# Reading the interface of a minibinder for glycosyl hydrolase 108

Our target is glycosyl hydrolase 108, or possibly one domain of it: MATTDNPLIARVIDAILRAEGGYVNDPQDKGGETNYGITVAVARANGYTGPMRDLPVEVARAIYMARYITKPKFDQVLAIHAGIGAEVIDTGVNMGPHRAAEFLQRWLNGFNDTGARYPALFVDGRLGTQSLGALASFLTWRGQDGATVLLRALNGLQAARYLEITEANKTQRRFLFGWIKERVAM

Our starting point is a minibinder of 94 residues: SLSKSEKALKQVKEEFERFVKKIKNGKVNAKVLDDYGEVSAEAYKNANKKNRREMRKILRLIKDELISKVPGPLDNDDLEDWLYASDDDLDDDD

Let's walk around the site. The binder's helix 2 lies against a patch that includes target A41, V42, A45, Y64 and R67, with binder D35 and E38 both forming salt bridges to that arginine. A binder loop and helix 4 reach a second patch, where target M95, H98, R99 and E102 offer a mix of nonpolar surface and opposing charges.

Every structure and outcome here is computed, and none has been confirmed by experiment. We compare each design with the current lead, the best one so far, and all substitutions are in the binder.

## 1. D77E and A85E

The way I see it, D77E with A85E is a predicted loss for binding. In the starting design, binder D77 rests against target H98, close to the like charge of target E102, while binder A85 has no lasting contact. Glutamate keeps the negative charge at position 77, so any repulsion may persist. But the variant cannot be placed reliably, which leaves the cause open. We keep the starting design.

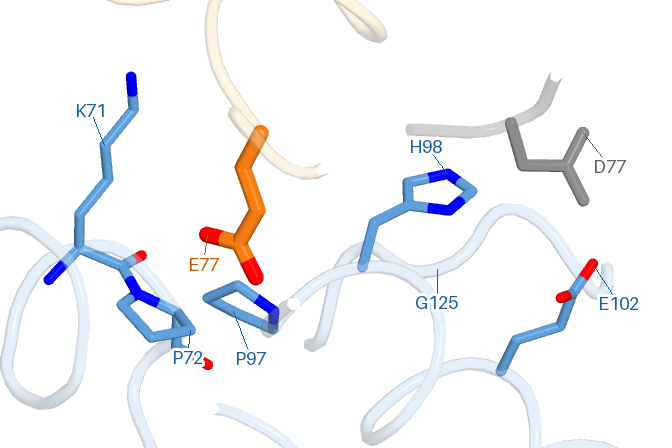
With old side chains in gray, new ones in orange and target residues in blue, D77E is laid onto the earlier pose near target H98 and E102. These views use one predicted model apiece and draw its polar contacts as dashes; the text follows the consensus of the predictions, so the two can differ.

## 2. K31W and Y84Q

So here's the deal with K31W and Y84Q: this design is expected to bind worse. In the current lead, binder K31 on helix 2 lies against target E20, G37 and Y64 and hydrogen-bonds to that glycine's backbone. Binder Y84 has no steady partner. A bulky tryptophan may fit poorly where a flexible lysine sits, though we have no trustworthy pose to check. Neither substitution stays.

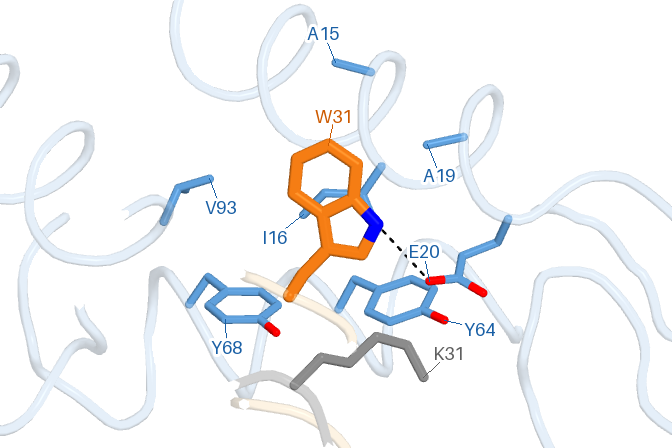
K31W is shown with target E20, Y64 and Y68.

## 3. G72D, D75K and W82I

Bring in G72D, D75K and W82I, and the binder is now predicted to bind far more readily. In the loop, binder G72 offers only a backbone hydrogen bond to target Q172. Its replacement, D72, forms salt bridges with target R99 and R161, despite having target E164 nearby. Binder D75 pairs with target R99 but sits near the negative target E102, whereas K75 pairs with that glutamate and leans on target H98. Binder position 82 has no stable contact either way.

The pose also shifts: binder R18 reaches target D29, binder P71 meets target A168, and binder D77 bonds to target R126, while binder P73 leaves target I165. Better charge matching is a plausible explanation, but the credit belongs to the set. This becomes the current lead.

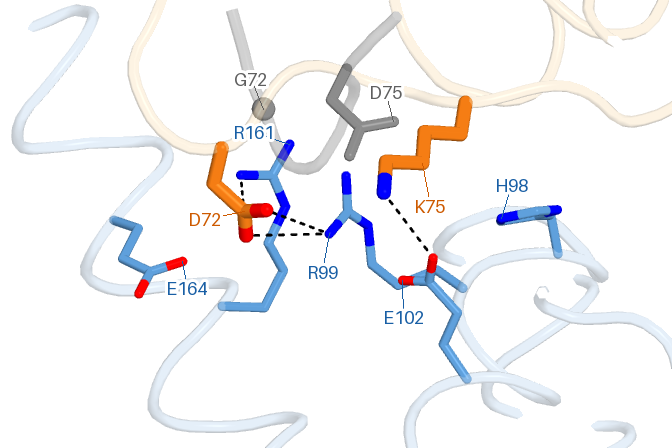
D75K and G72D appear with target H98, R99, E102, R161 and E164, with the old binder laid onto the new pose.

## 4. Q11F, D35M and L74W

Next come Q11F, D35M and L74W, and the computed verdict is strongly detrimental. Binder D35 normally touches target V42 and pairs with target R67, a salt bridge that methionine cannot make. Binder Q11 and L74 only graze the target, and both become aromatic. I suspect the missing charge, but three substitutions and an uncertain pose cannot settle it. The current lead stands.

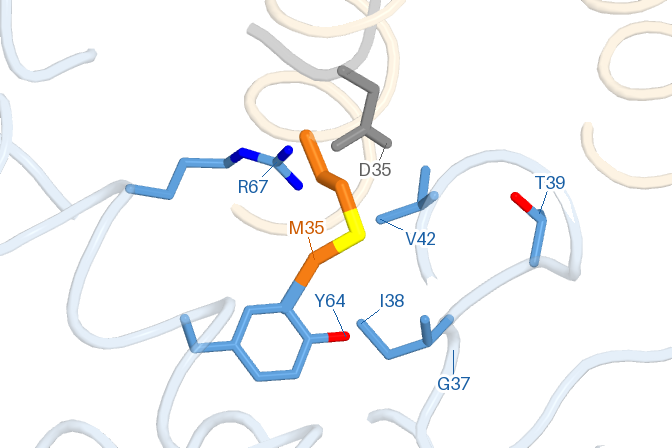
D35M is shown with target V42, Y64 and R67.

## 5. D35W and K75I

What do D35W and K75I mean for complex formation? A large predicted loss. Both put a nonpolar side chain in place of a paired charge: binder D35 with target R67, and binder K75 with target E102. No dependable pose emerges, perhaps because both patches lose a salt bridge at once. We leave this pair behind.

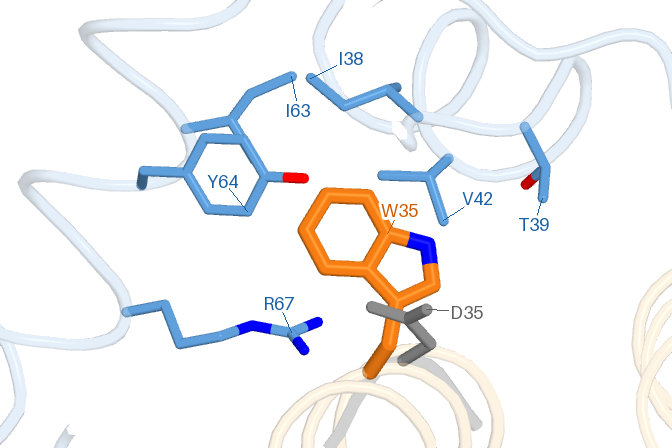
D35W is shown with target V42, I63, Y64 and R67.

## 6. E15V, R18A and E42L

With E15V, R18A and E42L, the modelled binder holds the target far less firmly. Binder R18, on helix 1, engages a target loop through a salt bridge to D29, a hydrogen bond to the K30 backbone and packing against G31. Alanine keeps none of that. Binder V15 only brushes target A41, where E15 sits snugly, while binder L42 preserves the contact with target A45. The damage probably lies in helix 1, and we keep the current lead.

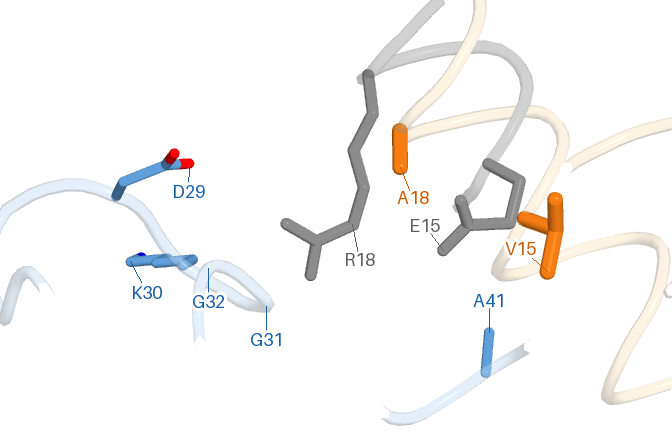
R18A and E15V appear with target D29, K30, G31 and A41.

## 7. F16S and D77T

As I read it, F16S with D77T is a predicted gain for binding. Binder position 16 has no steady target contact before or after. In the shifted pose, binder D77 has a hydrogen bond to target H98 and a salt bridge to target R126, whereas T77 simply rests against that arginine.

That sounds like a sacrifice, but binder E80 now bonds to target H98, and binder K75 settles against target E102. A small neutral residue may let its neighbors sit better, although F16S could contribute indirectly. Both go into the current lead.

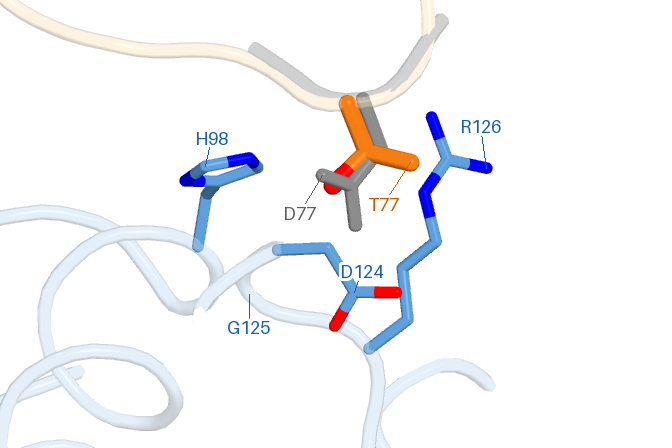
D77T is shown with target H98 and R126.

## 8. Q11Y and K75D

Here's the deal with Q11Y and K75D: the prediction is weaker binding. Binder Y11 makes fuller contact with target A41 than glutamine does. Binder D75 still touches target H98, but it puts a negative charge beside target E102, where lysine makes a salt bridge. That reversal likely outweighs the added packing, and the current lead is unchanged.

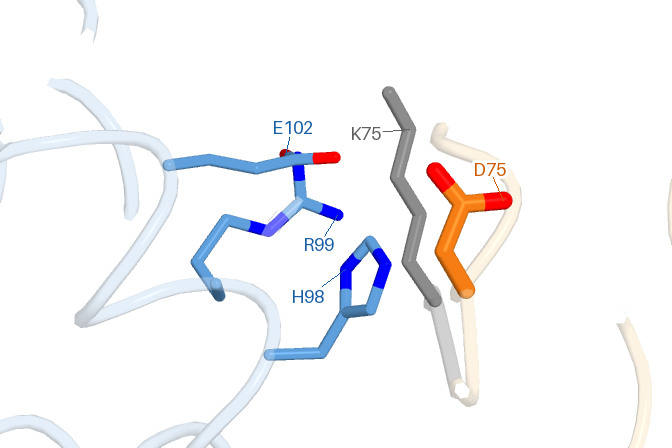
K75D is shown with target H98, R99 and E102.

## 9. E15D, D72F and D78E

Put in E15D, D72F and D78E, and the binder is expected to bind far less readily. Binder F72 lies against target R161, E164 and A168, but gives up aspartate's salt bridges to target R99 and R161. The shorter binder D15 hardly reaches target A41, while binder E78 retains the pairing with target K71. My inference is that packing at position 72 makes a poor substitute for charge. None of these is carried forward.

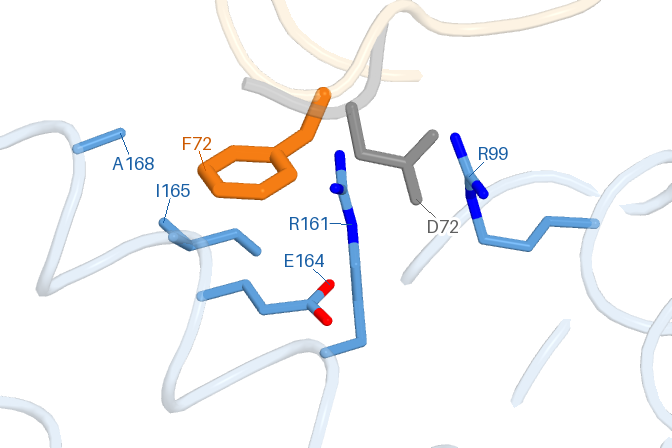
D72F is shown with target R99, R161, E164 and A168.

## 10. A30M, E42R and D81N

For A30M, E42R and D81N, the predicted verdict is detrimental. Binder M30 extends its contact from target M95 to G96, and binder R42 adds a hydrogen bond to the backbone of target A45. Against that, binder N81 has only a hydrogen bond to target R126 in place of a salt bridge, and binder K75 comes near the positive target R99. The electrostatic costs may exceed the value of the new contacts. We stay with the current lead.

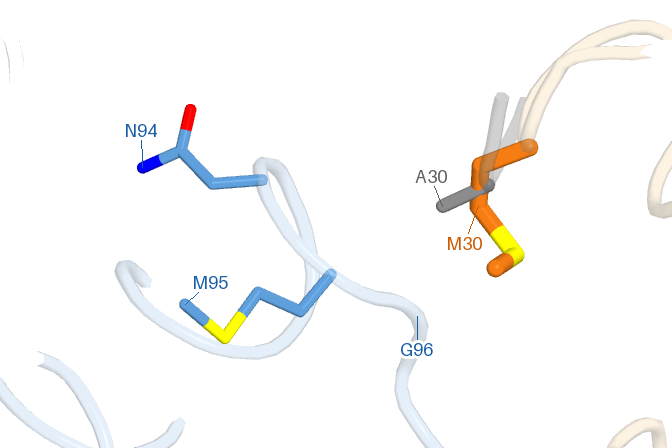
A30M is shown with target N94, M95 and G96.

## 11. R18N, T77D and D81W

Take R18N, T77D and D81W: their computed consequence for complex formation is a large loss. Binder N18 lets go of target D29 and K30. Binder D77 moves to pair with target R99 and binder W81 lies on target H98, so both positions abandon target R126. The links from binder D78 to target K71 and binder E80 to target H98 also disappear. One new salt bridge apparently cannot repay all this, and the current lead stays.

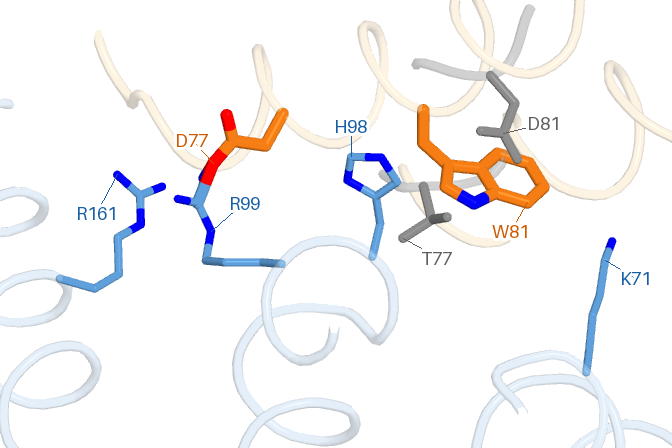
T77D and D81W appear with target K71, H98, R99 and R161, with the old binder laid onto the new pose.

## 12. Q11L and L74P

With Q11L and L74P, the binder is predicted to hold the target more firmly. Neither side chain does much directly: binder L11 loses a faint contact with target A41, and binder P74 merely skims target R99. Nearby, binder D72 gains a backbone hydrogen bond to target R99, while binder K75 loses its packing against target E102 but keeps the salt bridge. Proline restricts the backbone and may steady the loop, though its effect is not isolated. This becomes the current lead.

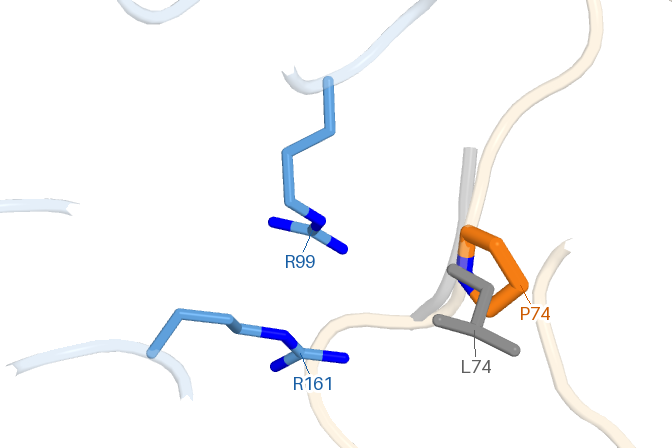
L74P is shown with target R99 and R161.

## 13. T77K and D81H

To my eye, T77K with D81H is a large loss for predicted binding. In the current lead, binder T77 and D81 both engage target R126, the latter through a salt bridge. The variant removes that acid and adds a positive charge nearby. Repulsion is a reasonable guess, but the pose is too uncertain to confirm it. We keep neither.

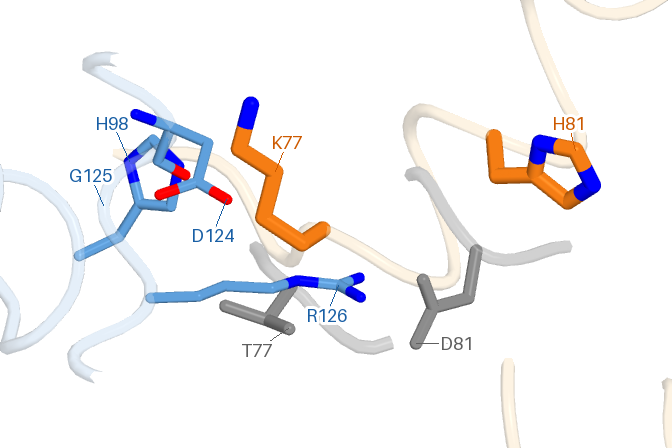
T77K and D81H appear with target H98, D124, G125 and R126.

## 14. K31H and P71Q

The story with K31H and P71Q is that the modelled design binds far worse. Binder H31 hydrogen-bonds to target R67 and Y68, but loses lysine's contacts with target E20, Y64 and the G37 backbone. Binder A30 also leaves target M95. Binder Q71 still touches target A168, although losing proline may loosen the loop. Lysine's reach seems valuable even near the positive target R67. The current lead holds.

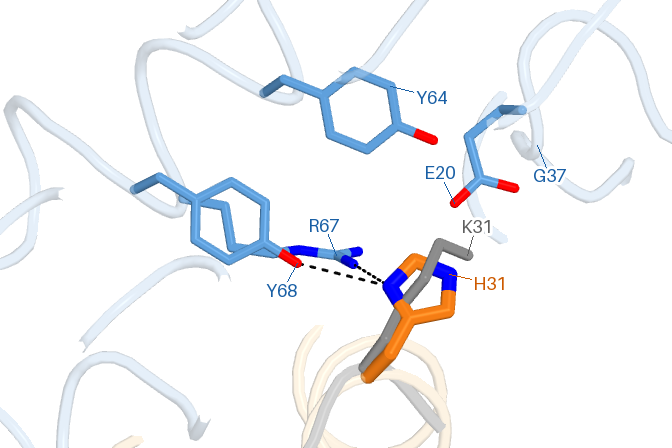
K31H is shown with target E20, G37, Y64, R67 and Y68.

## 15. E15K and D35S

Swap in E15K and D35S, and the binder is predicted to bind far less readily. Serine cannot reproduce the salt bridge from binder D35 to target R67, and E15K reverses a charge beside target A41. There is no reliable pose to inspect. Every design that replaces binder D35 fares far worse, which suggests it matters, although it never changes alone. Both substitutions are dropped.

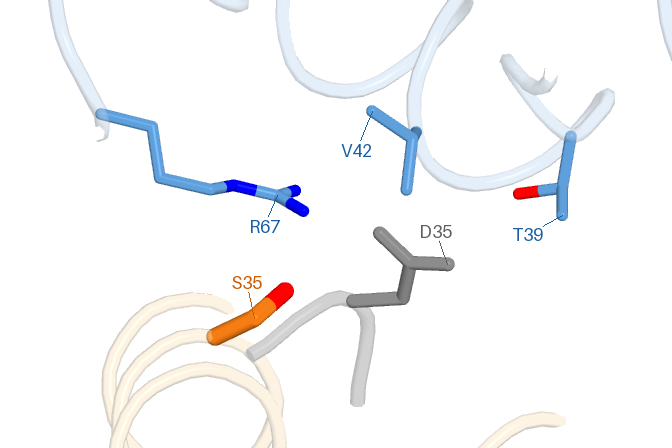
D35S is laid onto the earlier pose beside target T39, V42 and R67.

## What this target wants

The best overall is design 12, which carries Q11L, F16S, G72D, L74P, D75K, D77T and W82I. It is predicted to bind far better than the start, and its interface is modelled with confidence.

Here is its sequence: SLSKSEKALKLVKEESERFVKKIKNGKVNAKVLDDYGEVSAEAYKNANKKNRREMRKILRLIKDELISKVPDPPKNTDLEDILYASDDDLDDDD

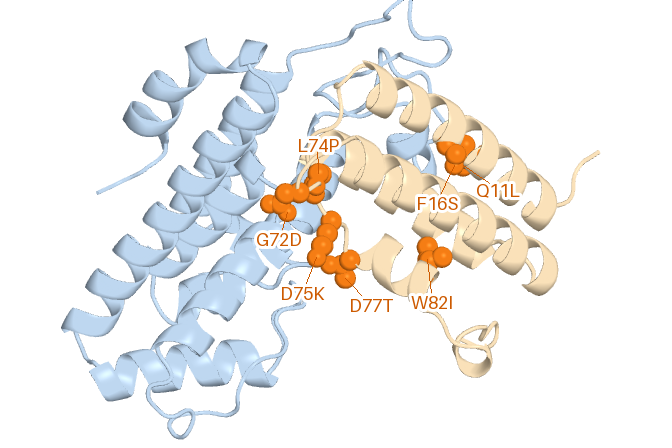
The final complex shows the target in pale blue and the binder in pale orange, with side chains that differ from the start as orange spheres.

Since substitutions always come in groups, these preferences are inferences. On binder helix 2, the predictions favor acids at 35 and 38 facing target R67, a lysine at 31 reaching the target G37 backbone, and nonpolar contact from V39 to target A41 and V42. On helix 1, they favor the long side chains of binder E15, against target A41, and binder R18, at the target loop around K30.

At the second patch, they favor matched charges: an acid at binder 72 for target R99 and R161, a lysine at binder 75 for target E102, and acids at binder 78 and 81 for target K71 and R126, respectively. Binder prolines at 71 and 74 and a small neutral residue at 77 suit that arrangement.

What the predictions discourage is shortening the side chains that reach the target, placing an acid at binder 75, or trading a salt bridge for nonpolar bulk, even when that bulk makes new contacts.